Fitting a nanobody to Mini-ribonuclease 3

How do you cover a surface that is both oily and charged? Our site on Mini-ribonuclease 3, from Oscillospiraceae, is mostly helical, with aromatic and aliphatic side chains lying among charged ones. A binder has to shield the nonpolar parts while finding partners for the polar groups it takes away from water.

Here is the target: MLEEIRKSFAGRFLKPSQYSALTLAYIGDCVYELYVRSYLIRQTDYKVNMLHKKATKFVCAKAQAEFYHKIEGMLTEEESAVFHRGRNTKSQPPKNANVSDYRIATGVEALIGYLYLKQEDSRLSQLMEYLFV

And here is our starting nanobody: QVQLQESGGGLVQAGGSLRLSCAASGNIDLIIAMGWYRQAPGKEREFVAAINTGGLTVYADSVKGRFTISRDNAKNTVYLQMNSLKPEDTAVYYCASGPVTYWGQGTQVTVSS

Backbone model:
Amino acid sequence: MLEEIRKSFAGRFLKPSQYSALTLAYIGDCVYELYVRSYLIRQTDYKVNMLHKKATKFVCAKAQAEFYHKIEGMLTEEESAVFHRGRNTKSQPPKNANVSDYRIATGVEALIGYLYLKQEDSRLSQLMEYLFV
Amino acid sequence: QVQLQESGGGLVQAGGSLRLSCAASGNIDLIIAMGWYRQAPGKEREFVAAINTGGLTVYADSVKGRFTISRDNAKNTVYLQMNSLKPEDTAVYYCASGPVTYWGQGTQVTVSS
């Protein structure tokens, strides 16, 4: 499925390294949420209002920061560099957000977006497992 | 549903070793990454270690170099080898898996000085 989506937009594609960190985070936010939602519908028989409530627990900045702290030691130099580009982006956190968690979440989304655009689907799936443990 | 059963806890002197086991049963197809958490009296439950389906491992900084997580897929069992135990490692150890977080009943580890 993800391969066919990427194929549908072929020919107008920068190299993944050429995208800004915010652009990587933009697509990475969607990819990250797709993994969460796909996992929940495979693992549960919840009605949609409960699926949404459960998904919110995994997609919030705090959950993304906790996820990063689990996986940071296994990142390659290349992956760590992309994460830090996203974390170091100047952006305004939401009102009442923990600033550190928000910045880490942006770094996570940039990393996920990068791996998605690089077509590293196996690596991406292996990392995402730690969100669910 | 998935059931997780921990074993291997006990009393050990500081500097000693223990090996915890977590056997998974039920809907095994639901299991991906598996891990260990621990909770000392009066403290929050904290992450210890996890292993994914590809065998990649992660550890909390407090246990790195002393603890080793491993997995036997044929037995649907994960192990935590705990070496060089310290009194600070005293806790109930819980096995965990899944997005809704399946938990075992816990196994007590007590490290005497």

Numbering runs sequentially along each chain, with no antibody scheme. Every structure and binding effect we discuss comes from calculation rather than experiment.

At the outset, the binder's CDR1 lies against target Tyr39, Gln43 and Glu129, CDR2 against Met74 and the stretch from Gln126 to Tyr130, and CDR3 against Tyr39, Tyr46 and Phe132. The framework reaches target Lys70 and Val133. Each candidate carries edits to the binder and is compared with the best so far, the working design.

1. We begin with Ala33Arg in CDR1 and Thr53Lys in CDR2, which are predicted to be strongly deleterious. Both original residues hydrogen-bond to target Glu129, alanine through its backbone and threonine through backbone and side chain. Positive charge sounds attractive beside a glutamate, but the candidate finds no reliable pose. Perhaps these long side chains cannot fit where short ones sit so close.

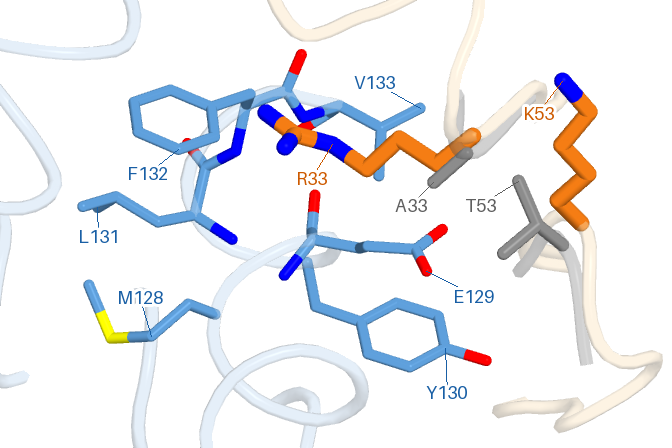
Ala33Arg and Thr53Lys, laid onto the earlier pose near target Glu129 and Tyr130, with old side chains gray, new ones orange and target residues blue. In every panel, a dashed line is a polar contact in that particular model; a bond that most other predictions lack is treated as absent in the text.

2. Ala33Lys, with Thr57Ile in CDR2 and Ser97Ile in CDR3, gives a large predicted loss. Again there is no dependable pose to inspect. Thr57 and Ser97 only graze the target, whereas Ala33 nestles against target Glu129 and Val133, so crowding at 33 is a suspect, though unproven.

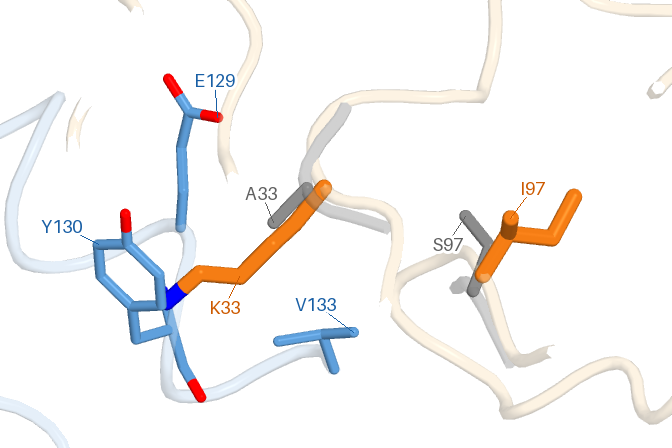
Ala33Lys and Ser97Ile, laid onto the earlier pose beside target Glu129, Tyr130 and Val133.

3. Asn52Val and Thr57Ser, both in CDR2, score far below the working design. Asn52 hydrogen-bonds to the backbone of target Gln126 and rests against Glu129 and Tyr130. Valine has no polar side chain to offer, which may be why the placement becomes uncertain.

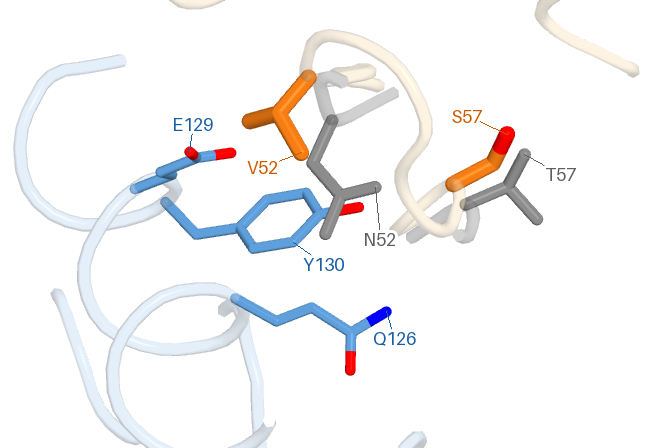
Asn52Val and Thr57Ser with target Gln126, Glu129 and Tyr130.

4. Now to CDR3, where Val100Leu and Thr101Asp are predicted to be beneficial. Val100 leans on target Tyr46; leucine instead brushes Lys57 and Phe58. Aspartate comes just within reach of target Lys54, where threonine has no lasting contact. Charge attraction might help, but these contacts are faint, and backbone hydrogen bonds from binder Ala33 and Asn52 disappear, so the gain is hard to explain. We carry both edits forward.

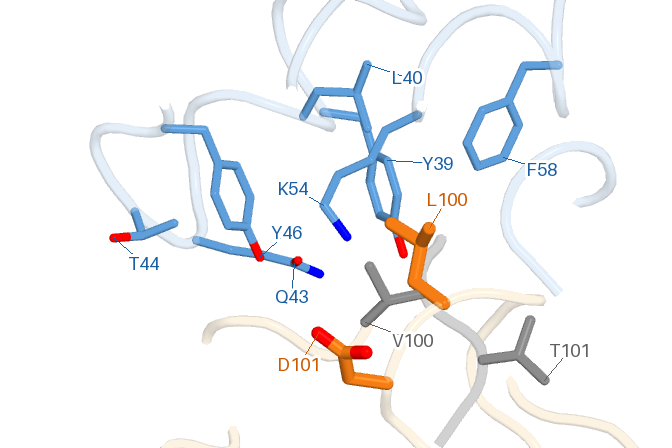
Val100Leu and Thr101Asp among target Tyr46, Lys54 and Phe58.

5. Asp29Glu in CDR1 and Ile51Lys in CDR2 bring a large predicted loss. The backbone of Asp29 hydrogen-bonds to target Arg42, and Ile51 skims Tyr130; neither replacement keeps a steady contact. Binder Thr53 also loses its hydrogen bonds to target Glu129. Position 51 commonly faces a nanobody's core, so a charge there may unsettle the loop.

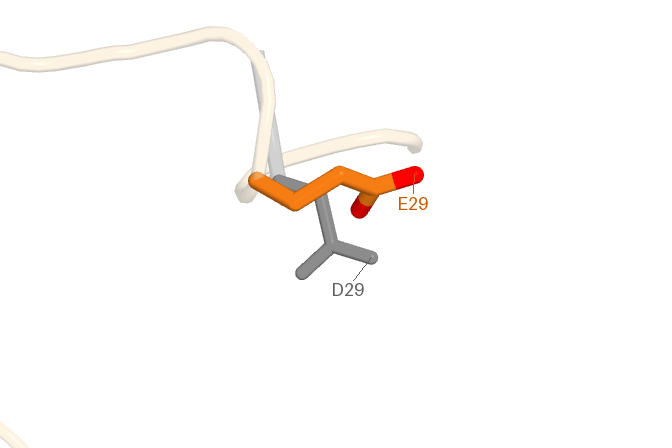
Asp29Glu, with the old binder laid onto the new pose and no target residue near enough to draw.

6. Ile51Leu and Val58Phe, in CDR2, are predicted to be strongly deleterious. Val58 sits against target Lys70 and Tyr130, and the candidate has no trustworthy pose. A phenyl ring may be too large there, or the loop may depend on isoleucine's exact shape.

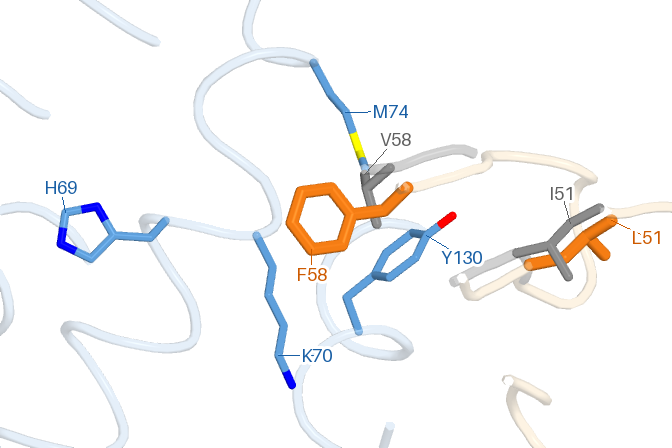
Val58Phe and Ile51Leu near target Lys70, Met74 and Tyr130.

7. Thr57Asp with Leu100Phe is predicted to be neutral. Aspartate grazes target Tyr130 just as threonine does, while phenylalanine trades light contact with Lys57 and Phe58 for light contact with Tyr46. Both positions seem peripheral enough to absorb these changes. We keep the working design.

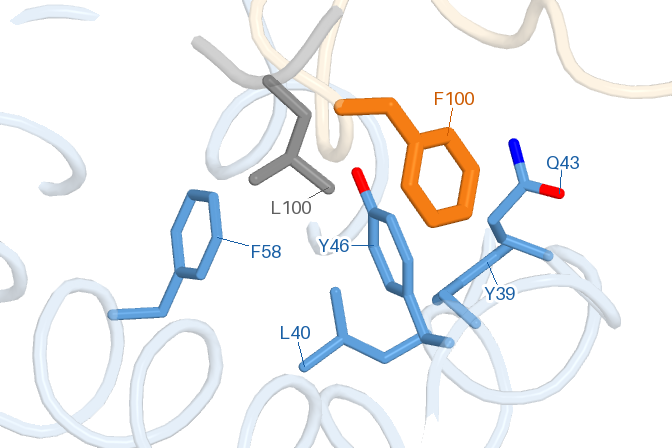
Leu100Phe beside target Tyr39, Tyr46 and Phe58.

8. Met34Leu in CDR1, with Gly98Met and Leu100Val in CDR3, scores far below the working design. Gly98 makes a backbone-to-backbone hydrogen bond with target Phe132; methionine lies against Val133 instead. Position 34 loses its faint touch on Val133, and Val100 ends up near target Glu66. The binder has adopted a different pose, possibly because a side chain at 98 obstructs the original one.

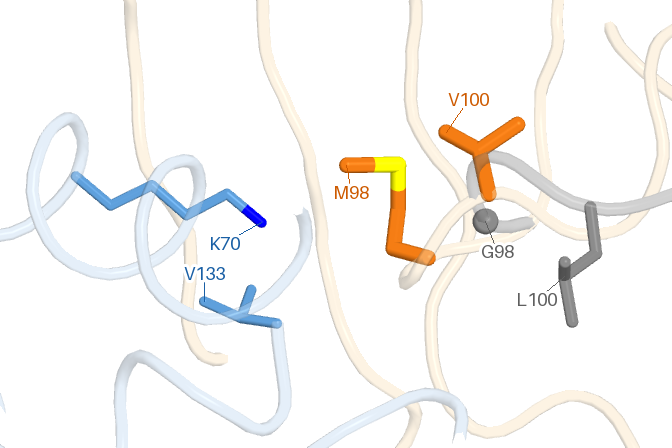
Gly98Met and Leu100Val near target Lys70 and Val133, with the old binder laid onto the new pose.

9. Gly54Val and Leu56Gln, in CDR2, give a predicted gain. Glycine has no steady contact, while valine packs against target Gln126. Glutamine keeps the backbone hydrogen bond to target Tyr130 and adds packing on Met74. Covering more of the site's edge plausibly helps, though we cannot divide the credit. Both edits join the working design.

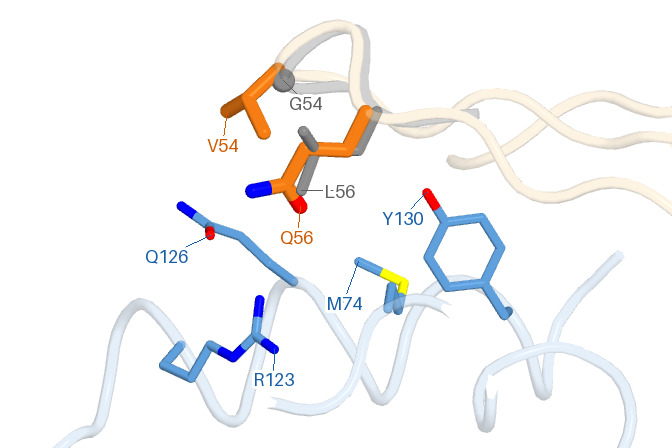
Leu56Gln and Gly54Val with target Met74, Gln126 and Tyr130.

10. Ile32Leu, Thr57Pro and Ala96Lys, one in each loop, are predicted to be beneficial. Leucine preserves the packing on target Tyr39 and Glu129, proline still skims Tyr130, and lysine reaches far enough to pack against Val133, which alanine scarcely meets. The backbone hydrogen bonds from binder Ala33 to Glu129 and from Asn52 to Tyr130 return, and binder Pro99 gains contact with target Gln43. The loops may simply be better seated. We adopt all three.

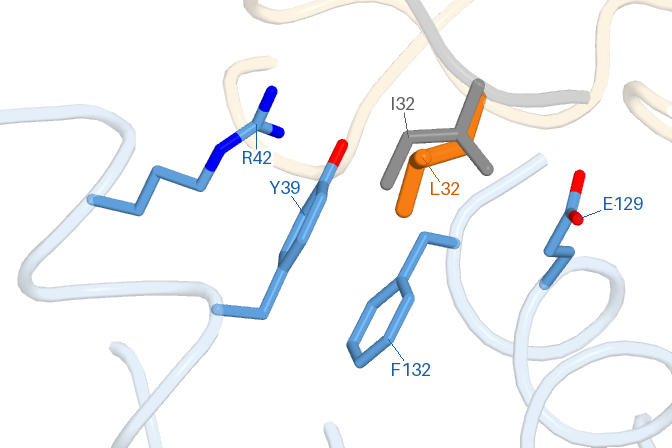
Ile32Leu among target Tyr39, Arg42, Glu129 and Phe132.

11. Gly35Thr in CDR1, Gln56Arg and Gly98Ala together produce a large predicted loss. No convincing pose emerges. Both glycines lie by the end of the target chain, at Phe132 and Val133, where added atoms may not fit. Arginine also puts a charge where Gln56 meets target Met74. Any of these could contribute.

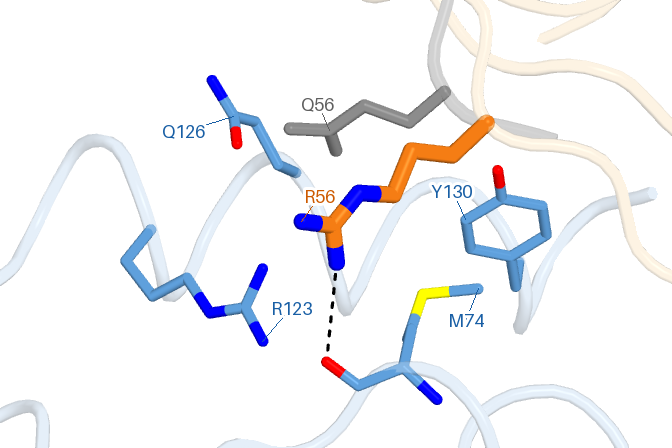
Gln56Arg near target Met74, Arg123, Gln126 and Tyr130.

12. Thr53Ser and Gly98Ser score far below the working design. Ser53 retains the hydrogen bonds to target Glu129 but, lacking threonine's methyl, loses the packing. Ser98 bonds to the Phe132 backbone in place of glycine's backbone pairing. New hydrogen bonds appear from binder Lys96 and Asp101, yet CDR1 loses its hold on target Tyr39, Arg42 and Gln43. Small edits, it seems, can be felt across the interface.

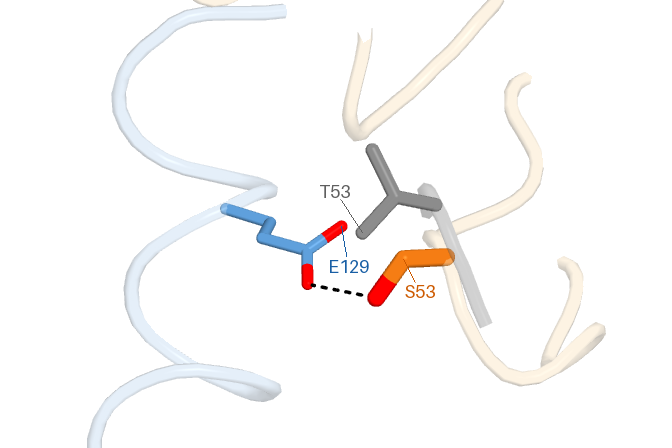
Thr53Ser beside target Glu129.

13. Ile51His, Val58Met and Asp101Glu are predicted to be strongly deleterious. Histidine still only grazes target Tyr130, and position 101 stays clear of the target. Met58 keeps contact with Lys70 and Tyr130 but gives up Met74, and framework Tyr37 and Phe47 both let go of target Lys70. A longer residue at 58 may disturb that corner, although the edit at 51 could also be responsible.

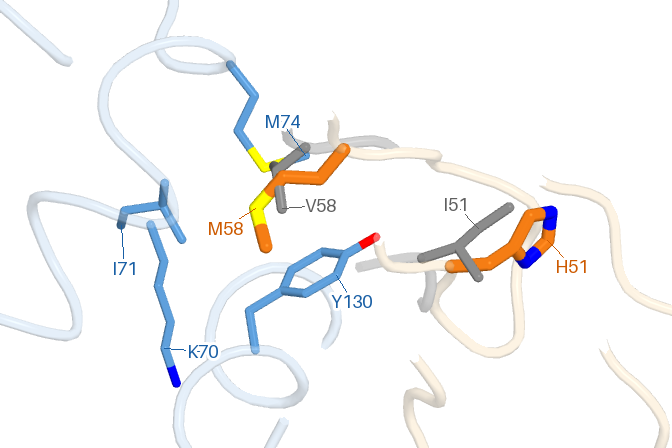
Val58Met and Ile51His with target Lys70, Met74 and Tyr130.

14. Leu30Ile and Pro99Leu are predicted to be neutral. Ile30 keeps target Arg42 but loses Gln43. Pro99 packs among target Tyr39, Leu40, Gln43, Phe58 and Phe132, whereas leucine merely brushes Tyr39 and Gln43. Even the backbone bond from Gly98 to Phe132 goes. New hydrogen bonds from the backbones of Gly98 and Leu100 to target Tyr39 may compensate. The working design stands.

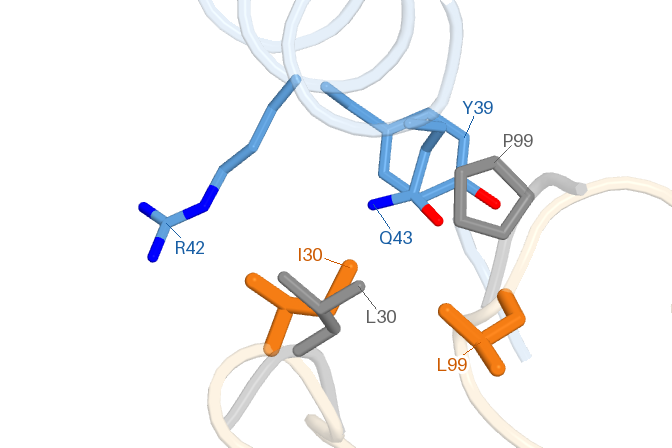
Pro99Leu and Leu30Ile near target Tyr39, Arg42 and Gln43, with the old binder laid onto the new pose.

15. Gly98Tyr with Leu100Ser gives a large predicted loss. Tyrosine packs on target Phe132 and Val133 but forfeits the backbone pairing. Leu100 rests on target Gln43 in the working design, and serine hardly reaches it. CDR1 again loses contacts with Tyr39, Arg42 and Gln43, suggesting that the ring is accommodated at the neighboring loop's expense.

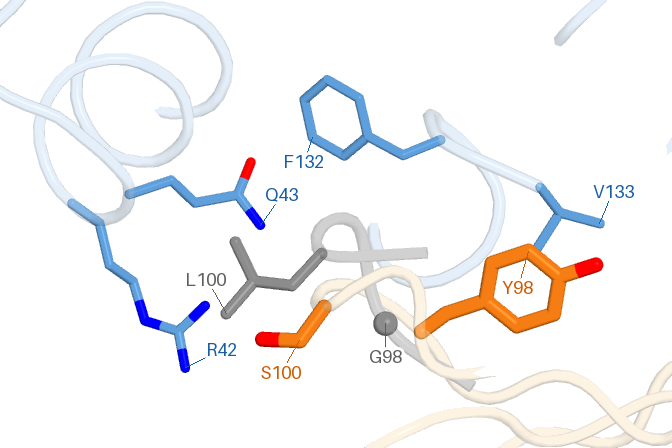
Gly98Tyr and Leu100Ser by target Arg42, Gln43, Phe132 and Val133, with the old binder laid onto the new pose.

16. Gly35Met and Ile51Met score far below the working design. Met51 remains marginal to target Tyr130. Met35 now presses on target Val133, but binder Ala33 loses that same partner, and CDR1's backbone bonds to Arg42 and Gln43 vanish. The methionine may be wedging the surfaces apart rather than filling a gap.

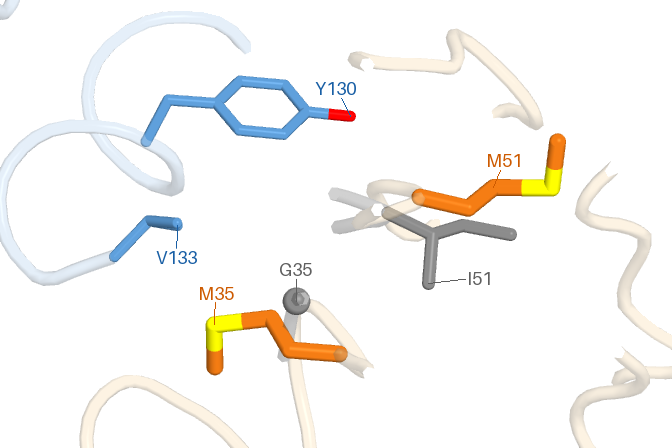
Gly35Met and Ile51Met with target Tyr130 and Val133.

17. Leu30Val, Asn52Lys and Val54Tyr are predicted to be strongly deleterious. The candidate has no well-defined pose. The edits shorten the side chain against target Arg42 and Gln43, enlarge the one against Gln126, and remove an amide that bonds to Gln126 and Tyr130. Since valine at 52 also accompanies a large loss, that amide is a reasonable suspect.

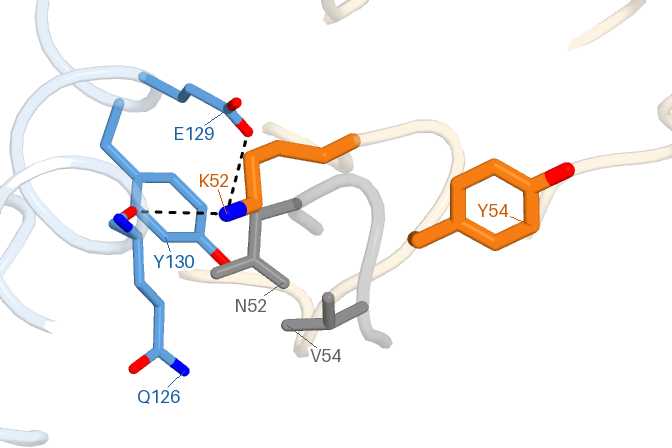
Asn52Lys and Val54Tyr near target Gln126, Glu129 and Tyr130.

18. Val54Ser and Gly98Val bring a large predicted loss. Serine still packs against target Gln126. Val98 exchanges the backbone pairing with Phe132 for packing on Phe132 and Val133, while binder Tyr37 and Leu30 lose their hydrogen bonds to target Lys70 and Gln43. Once more, a side chain at 98 appears to disrupt the wider fit.

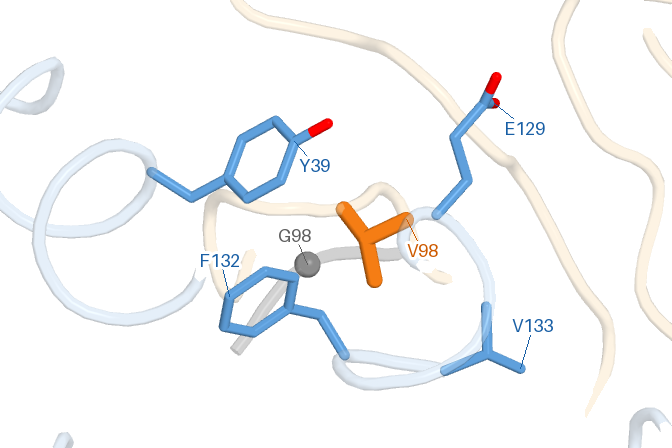
Gly98Val among target Tyr39, Glu129, Phe132 and Val133.

Our best design is therefore candidate 10, which accumulates Ile32Leu, Gly54Val, Leu56Gln, Thr57Pro, Ala96Lys, Val100Leu and Thr101Asp. It scores far above the starting nanobody, and its interface is predicted with confidence.

Its sequence is: QVQLQESGGGLVQAGGSLRLSCAASGNIDLILAMGWYRQAPGKEREFVAAINTVGQPVYADSVKGRFTISRDNAKNTVYLQMNSLKPEDTAVYYCKSGPLDYWGQGTQVTVSS

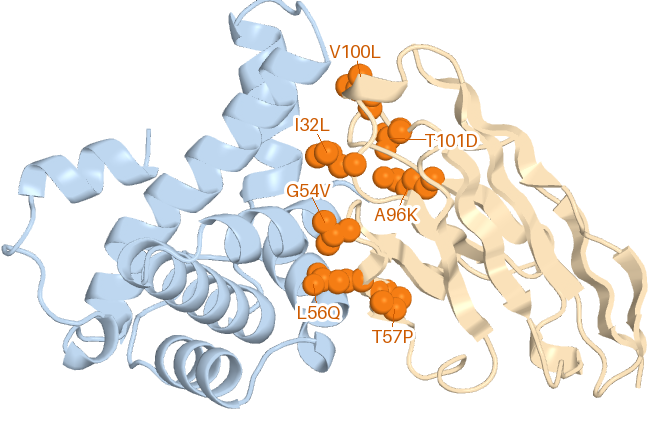
The whole final complex, with the target pale blue, the binder pale orange and side chains that differ from the start as orange spheres.

So what does this target want? The predictions favor a close fit around its last helix and chain end, from Gln126 to Val133. On the binder, that means a small Ala33, the amide of Asn52, and the hydroxyl and methyl of Thr53. Framework Tyr37 and Phe47, with a compact Val58, meet target Lys70, while CDR1's backbone and the aliphatic Leu30 and Leu32 cover Tyr39, Arg42 and Gln43.

The predicted gains come around this center, in designs with valine at 54, glutamine at 56, lysine at 96 and leucine at 100. Position 57 accepts aspartate or proline, and even the well-packed Pro99 can be replaced, in one pairing, without a predicted loss.

As for what to avoid, the predictions disfavor long, basic residues at 33, 52 and 53, despite the nearby glutamate, and larger ones at 58. They also favor keeping Gly35, Gly98 and the seemingly marginal Ile51: every candidate that replaces one of these scores far lower. No edit is tested alone, so these are inferences from recurring patterns, but they suggest leaving the tight center intact and adding contact at its edges.